# Refining a minibinder against a pyridoxamine 5'-phosphate oxidase domain protein

The target is a pyridoxamine 5'-phosphate oxidase N-terminal domain-containing protein: MSPGPMGDTGTNWSAFEAADPGLAAVVRERFGTYVHHALATLRADGSPRLSGIEADFRGGELWLGMMANSLKARDVRRDPRFSLLANPGEGTDMGGGDVRVSGRAVEIVDAEKVVWYVGESGAPVPLHLFRAELTEVVRTRVEGEEIVFQVWTPGHRTRVLRRGNDDSPPREDGVEGSADGS

The starting binder has 67 residues: MSKEKKEKIKEYQKELAKKLRELAKEMKKKGKSDEEILDAFAELAIELAEEYGLSMPELYYDNYDYY

Modelled complex:
């Protein structure tokens, strides 16, 4: 049995948080350390756009508020795919690890929901408001002499991949040939 | 941004939230669509900002932080 029905339909922030509370806590902490983060969207010709954005965790959702008719808002209205890099800060260990969240931006057109959001968050108006439907969360950090990747996608357990400081190929925790031999 | 400007923005935001709630209730009673209501929100926010002596750039940072 696969978790297909739940995994196919329940991909918002709270669904991710329920699936991997530990990773979700790290993601929230990294986004909470700095105010501004990097958002990647797609231009009409498919080329990338980077812009600054604040990310807001509220009411079980990850919210992306954008200035109405901004270029980033037009991008996601045309093609809802986005990737969001939490501000990595400074440091030689990749700032305590970087965190990336990718998914689709779903626009909120319900006026009562927008009123609620503005009142709760203080977001400026005119506003184009989106909630994130997550397709991937990745954490990268250094642990001892290894680079560790935690990769989550809807309906699947988080994969943990490790790479040392040599030319050996990366290995995945819990896969045949790993240290715990499953 | 000055301390005085930051306080004015806070006052603006409190008043805006109140007026948006009132406007949404009024327009829903009159059968207006969400699209019509959201358009009216934009107009109200701009008019209120003018009353407070505030400009749209002062209320938004994402365009000024990275462009």
């Amino acid at each position: 049995m696969s978790p297909g029905p739940m995994g196919d339909t329940g991909t918002n922030w709270s669904a991710f948080e329920a699936a991997d509370p530990g990773l979700a806590a790290v993601v929230r902490e990294r986004f909470g350390t700095y105010v501004h983060h990097a958002l990647a969207t797609l231009r009409a010709d498919g080329s990338p756009r980077l812009s600054g954005i604040e990310a807001d965790f509220r009411g079980g959702e990850l919210w992306l508020g954008m200035m109405a008719n901004s270029l980033k808002a037009r991008d996601v209205r045309r093609d809802p795919r986005f990737s969001l890099l939490a501000n990595p800060g400074e440091g030689t260990d990749m700032g305590g690890g970087d965190v990336r969240v990718s998914g689709r931006a779903v626009e909120i057109v319900d006026a009562e929901k927008v009123v609620w959001y503005v009142g709760e968050s203080g977001a400026p108006v005119p506003l184009h408001l989106f909630r994130a439907e997550l397709t991937e969360v990745v954490r990268t950090r250094v642990e001892g002499e290894e680079i560790v990747f935690q990769v989550w996608t809807p309906g699947h357990r988080t994969r943990v991949l490790r790479r040392g400081n040599d030319d050996s190929p990366p290995r995945e925790d819990g896969v045949e040939g790993s240290a715990d031999g499953s | 941004m000055s301390k005085e400007k930051k306080e004015k923005i806070k006052e603006y935001q409190k008043e805006l939230a109140k007026k948006l709630r009132e406007l949404a209730k009024e327009m829903k009673k009159k059968g207006k669509s969400d699209e019509e209501i959201l358009d009216a929100f934009a107009e109200l926010a701009i008019e209120l900002a003018e009353e407070y002596g505030l400009s749209m750039p002062e209320l938004y940072y994402d365009n000024y932080d990275y462009y």

The site centres on a target helix bearing Ala111, Glu112, Val114, Val115 and Val118, followed by a loop through Pro124, Val125 and Pro126. Binder helices 1 and 2 lie against this largely nonpolar surface, while Tyr60 in helix 3 hydrogen-bonds to the loop's backbone.

All structures and outcomes here are a model's predictions, plausible but unverified by experiment. Each candidate mutates the baseline, the best binder so far, and is compared with it.

## Facing the target's helix and loop

The first candidate has asparagine in place of Ala45, which rests on target Val125 from helix 2. Scoring places it below the baseline. Asn45 keeps that contact and hydrogen-bonds to Val125's backbone, but the pose shifts, suggesting little room for a larger side chain.

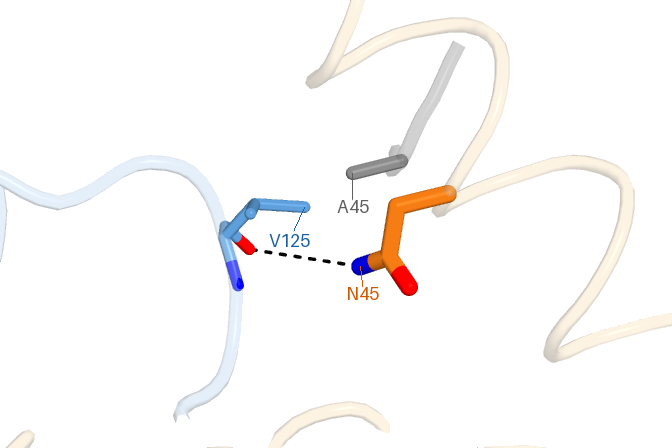
Asparagine in place of Ala45 beside target Val125, with the old side chain gray, the new one orange and target residues blue. In every panel, a dashed line is a polar contact in that particular model; some don't hold up in repeat predictions, and the text doesn't count them.

Next come valine in place of Ala24, which grazes target Val115, and tryptophan in place of Phe41, which lies against target Ala111 and Val115. Computationally, this binder compares very unfavorably with the baseline. Val24 makes only glancing contacts, Trp41 moves onto target Val114, Val118 and Val125, and binder Asp34 loses its hydrogen bond to target Ala111. The larger ring may fit poorly, though neither mutation is isolated.

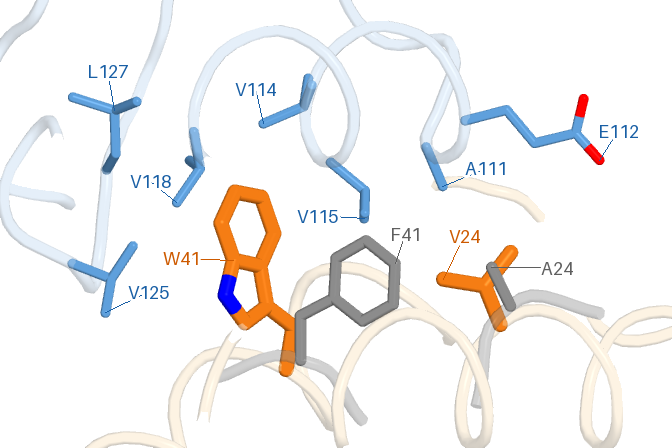
Tryptophan at 41 and valine at 24, with target Ala111, Val114, Val115, Val118 and Val125.

Aspartate replaces Leu20, which sits on target Val118, and tryptophan replaces Tyr66, a tail residue without steady contact. This variant probably binds much less strongly. Both new residues only brush the target, the pose shifts, and binder Lys28 loses its salt bridge to target Glu112. A charge facing nonpolar surface is one plausible cause.

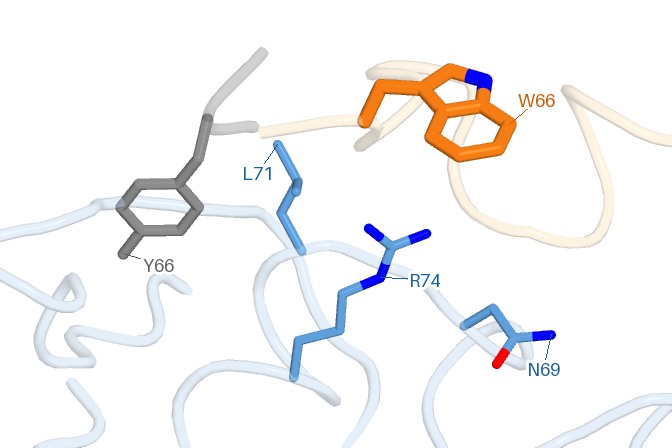
Tryptophan in place of Tyr66 near target Asn69, Leu71 and Arg74, with the old binder overlaid on the new pose.

Tyrosine takes the place of Gln13, which skims target Gly122 through Pro124, and tryptophan that of Asn63, which has no stable contact. Scoring puts the pair far below the baseline. Tyr13 settles on target Pro124 and Trp63 finds no partner, so the contacts leave the drop unexplained.

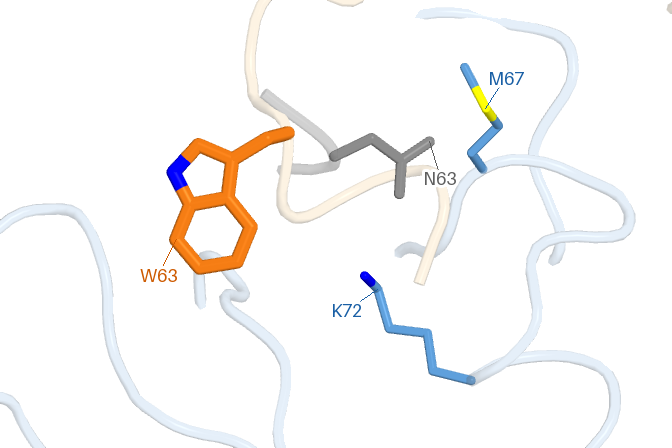
Tryptophan in place of Asn63, with target Met67 and Lys72.

Another candidate has valine in place of Ala17, which just reaches target Gly119 from helix 1. Computationally, it binds more favorably than the baseline. Val17 packs against target Val118 and Gly119, and binder Gln13 gains contact with target Gly122. Glycine leaves a hollow on a helix surface, which valine's extra methyl groups probably fill. This becomes the baseline.

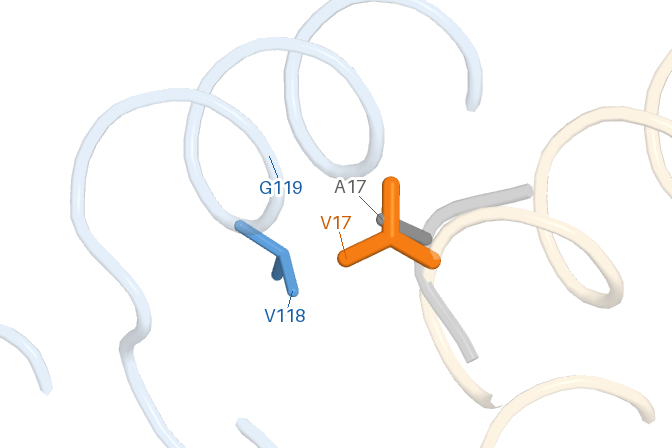
Valine in place of Ala17 beside target Val118 and Gly119.

## Helix 3, the tail and helix 1

Tyrosine replaces Leu59, which lightly touches target Pro124. The variant probably binds about as strongly, and the baseline stays. Tyr59 packs on that proline and hydrogen-bonds to target Val125's backbone, but binder Tyr60 loses its own Pro124 contact, so the changes may cancel.

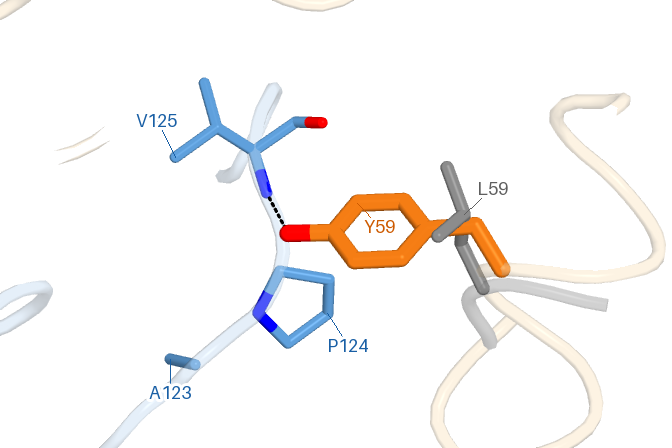
Tyrosine in place of Leu59, with target Ala123, Pro124 and Val125.

Valine again replaces Ala24, now without steady contact, and glycine replaces Asp62, which has a backbone hydrogen bond with target His36. Scoring places this candidate above the baseline. Val24 packs on target Glu112. Gly62 only grazes His36, but binder Asn63 now hydrogen-bonds to that histidine and packs on it and target Gly52. Glycine's flexibility may let the tail settle, although the credit cannot be divided. Both mutations join the baseline.

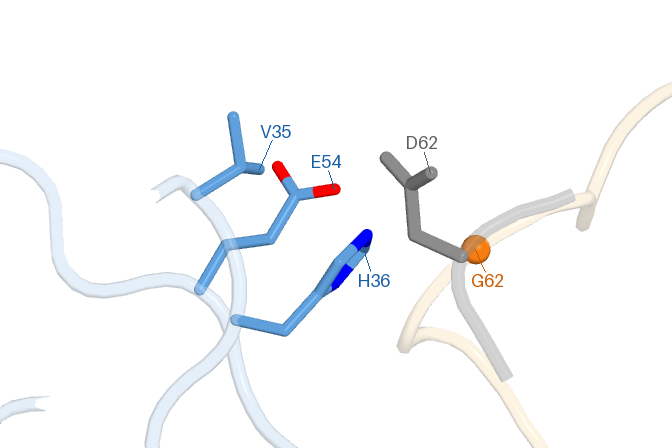
Glycine in place of Asp62 near target Val35, His36 and Glu54.

## Around the target's Gly122 and Pro126

Gln13 now touches target Gly122 and hydrogen-bonds to the backbone of target Ala123. Histidine goes in its place, alongside glutamate in place of Ile46, which lacks steady contact. Computationally, binding is comparable, so neither is kept. His13 preserves both interactions and adds target Val118, Glu46 stays clear, and binder Asn63 loses its new contacts.

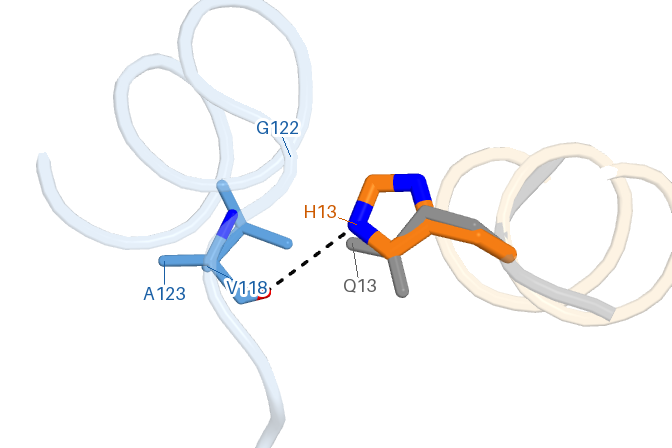
Histidine in place of Gln13, with target Val118, Gly122 and Ala123.

Histidine then replaces Gln13 alone, at the same Gly122 and Ala123 contact. This variant probably binds as strongly as the baseline, which stands. His13 hydrogen-bonds to the backbone of target Val118 and Ala123, apparently doing glutamine's job without improving on it.

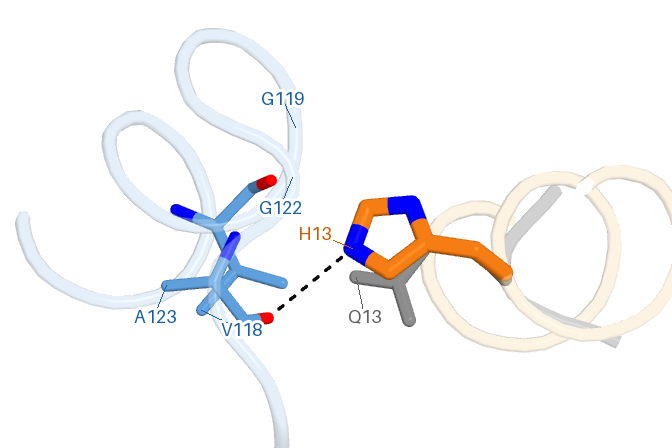
Histidine at position 13, with target Val118, Gly119, Gly122 and Ala123.

The same histidine is paired with asparagine in place of Ala42, which rests on target Pro126. Scoring ranks the pair below the baseline. His13 now barely reaches the target. Asn42 hydrogen-bonds to target Leu127's backbone, while binder Tyr60 loses its bond to target Val125. Since histidine alone is neutral, suspicion falls on asparagine.

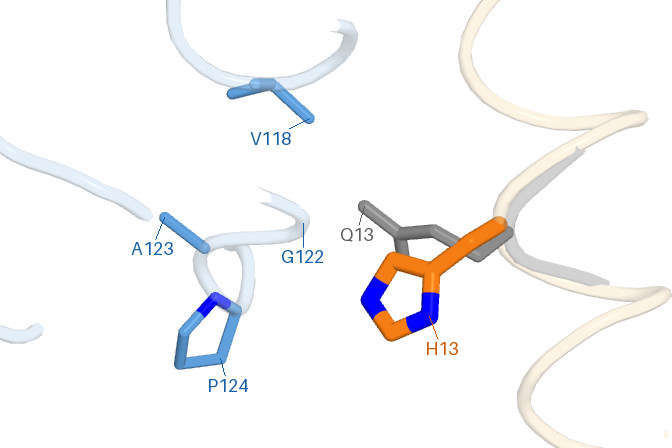
Histidine in place of Gln13 near target Val118, Gly122, Ala123 and Pro124.

## The nonpolar face and its edges

Alanine replaces Leu20, now on target Val115, and serine replaces Asp65, which forms a salt bridge with target Lys72. Computationally, this binder performs comparably, and the baseline is retained. The pose shifts, Ala20 still meets Val115, and Ser65 keeps a backbone hydrogen bond with Lys72. New packing, including binder Phe41 on target Val118, may offset the losses.

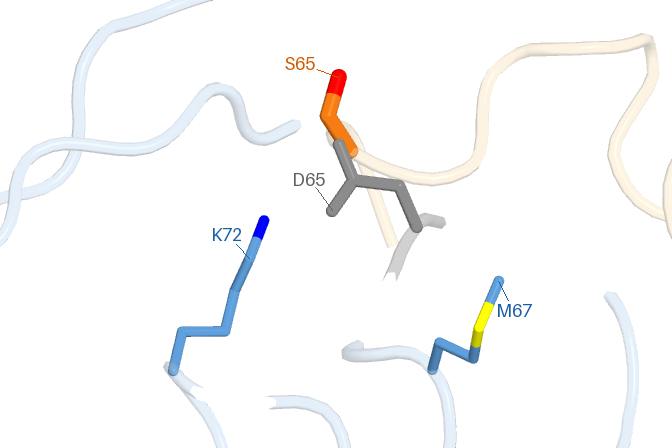
Serine in place of Asp65, with target Met67 and Lys72.

Phenylalanine replaces Leu16, which contacts target Val125, and isoleucine replaces Phe41, which covers target Val114 and Val115. The variant probably binds far more weakly. Phe16 keeps its partner, but Ile41 hardly reaches the surface and binder Val17 leaves target Val118. Lost nonpolar packing is a likely cause, though either mutation could contribute.

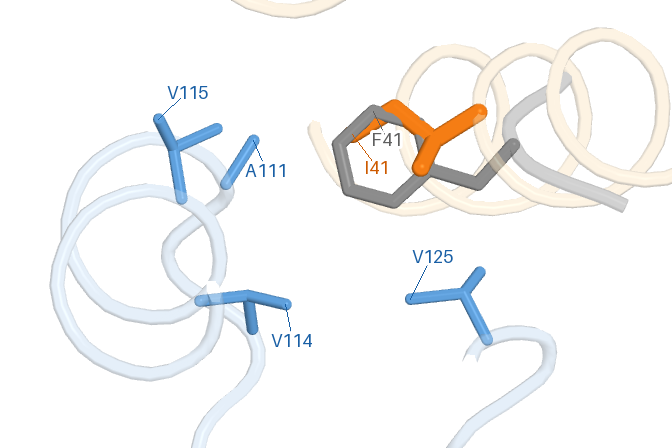
Isoleucine in place of Phe41, with target Ala111, Val114, Val115 and Val125.

Binder Asp34 lies near the like charge of target Asp110 and hydrogen-bonds to target Ala111's backbone. Valine replaces it, while glutamine replaces Asp65, the partner of target Lys72. Scoring places this candidate far below the baseline. Val34 moves to target Val109 and Gln65 to target Glu54. Because the serine candidate tolerates losing the salt bridge, the missing bond at 34 may matter more: aspartate can cap a helix's first turn, and valine cannot.

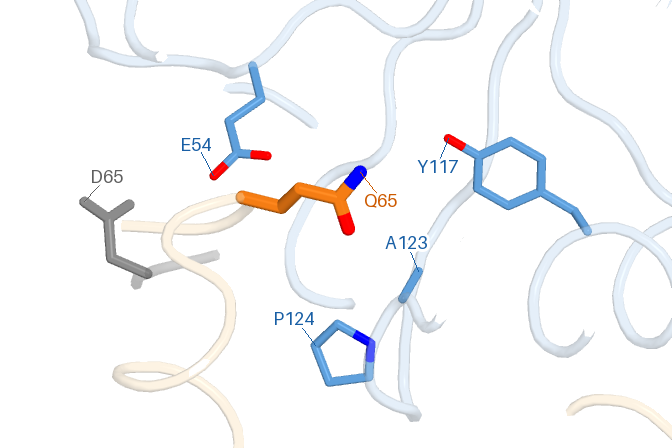
Glutamine in place of Asp65, with target Glu54, Tyr117, Ala123 and Pro124, and the old binder overlaid on the new pose.

Asparagine now replaces Ala42 alone, against target Pro126. Computationally, it binds less favorably than the baseline. Asn42 again bonds to target Leu127, and binder Tyr60 again loses its Val125 bond; binder Lys28's salt bridge also goes. The longer polar side chain seems to disturb more than it adds.

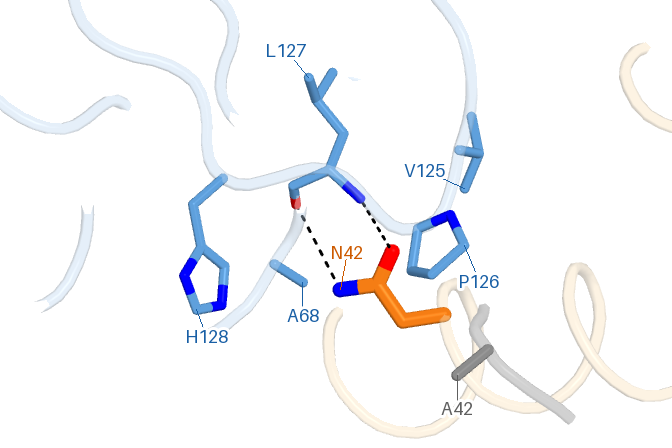
Asparagine in place of Ala42, with target Val125, Pro126, Leu127 and His128.

Tyrosine replaces Leu38, which nestles among target Val109, Ala111 and Val114. This variant probably binds much less strongly. Tyr38 hydrogen-bonds to the backbone of target Ile108 and Val109 but no longer packs on Val109. Those bonds may poorly compensate for leucine's snug fit.

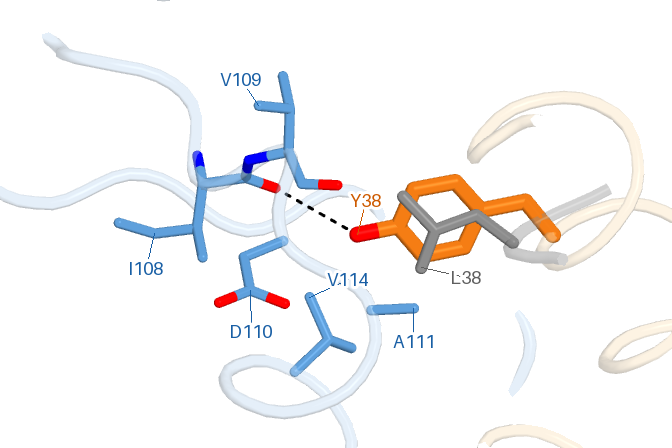
Tyrosine in place of Leu38, with target Ile108 through Ala111 and Val114.

Glutamine replaces Leu20 at target Val115. Scoring puts it far below the baseline. Gln20 keeps the contact, while binder Asn63 loses its hold on target His36 and Gly52. With alanine tolerated in one pairing and aspartate poor in another, polarity looks more costly here than reduced size.

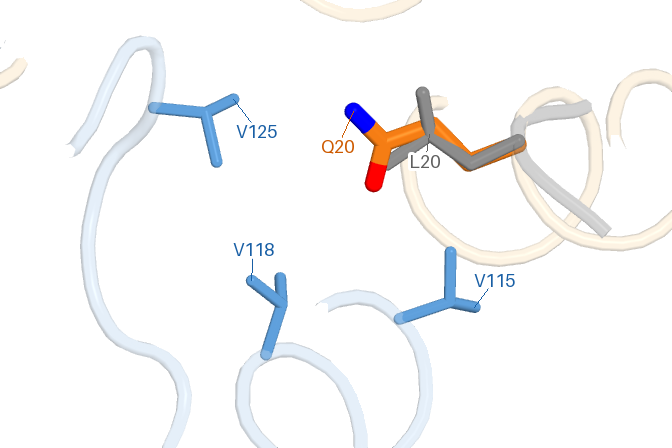
Glutamine in place of Leu20, with target Val115, Val118 and Val125.

Valine replaces Ala45 on target Val125. Computationally, the binder compares unfavorably with the baseline. Val45 also reaches target Pro126, but binder Ala42 loses that contact. Polar asparagine and nonpolar valine both fall short here, pointing to limited space.

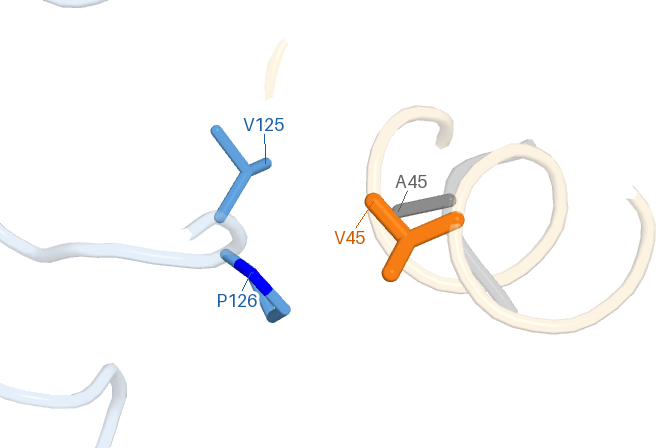
Valine in place of Ala45 beside target Val125 and Pro126.

Glutamate replaces Leu16, which lies on target Val125, and threonine replaces Val24, which meets target Glu112. The variant probably binds far less strongly. The pose changes, with Glu16 landing on target Leu50 and Thr24 brushing target Pro48. Making two nonpolar contacts polar plausibly dislodges helix 1.

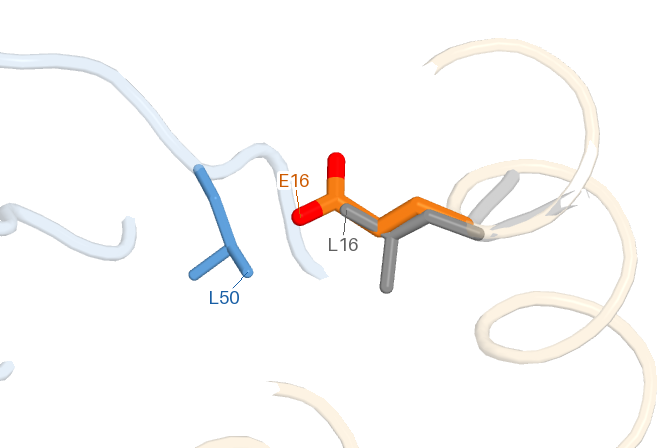
Glutamate in place of Leu16 near target Leu50, with the old binder overlaid on the new pose.

## What the target asks of a binder

The best design carries Val17, Val24 and Gly62, and is predicted to bind far better than the start, with a confidently modelled interface: MSKEKKEKIKEYQKELVKKLRELVKEMKKKGKSDEEILDAFAELAIELAEEYGLSMPELYYGNYDYY

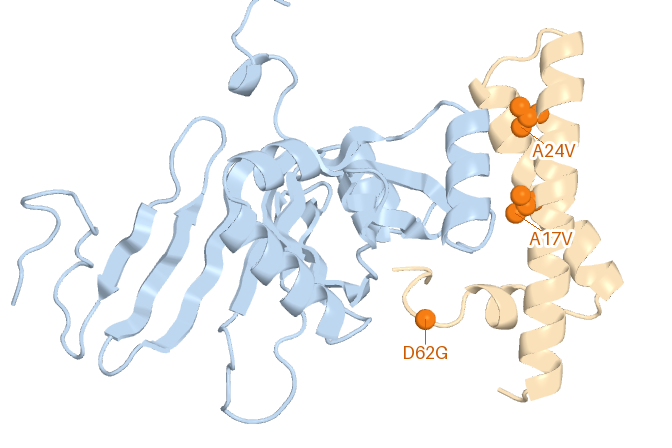
The final complex, with the target pale blue, the binder pale orange and side chains that differ from the start as orange spheres.

The predictions favor closely fitted nonpolar side chains along the target's helix and loop: binder Leu16, Val17, Leu38 and Phe41, plus a nonpolar residue at 20. Val17 is the only gain traced to a single mutation, while Val24 and Gly62 are supported as a pair. Positions 42 and 45 do best as alanine.

Around this core, the model favors glutamine or histidine at 13 and retains binder Lys28's salt bridge, the bonds from binder Asp34 and Tyr60 to the target's backbone, and a tail running past target His36, Leu71 and Lys72.

The predictions argue against polar groups on the nonpolar face, extra bulk opposite target Val125 and Pro126, and trading well-fitted packing for a new hydrogen bond.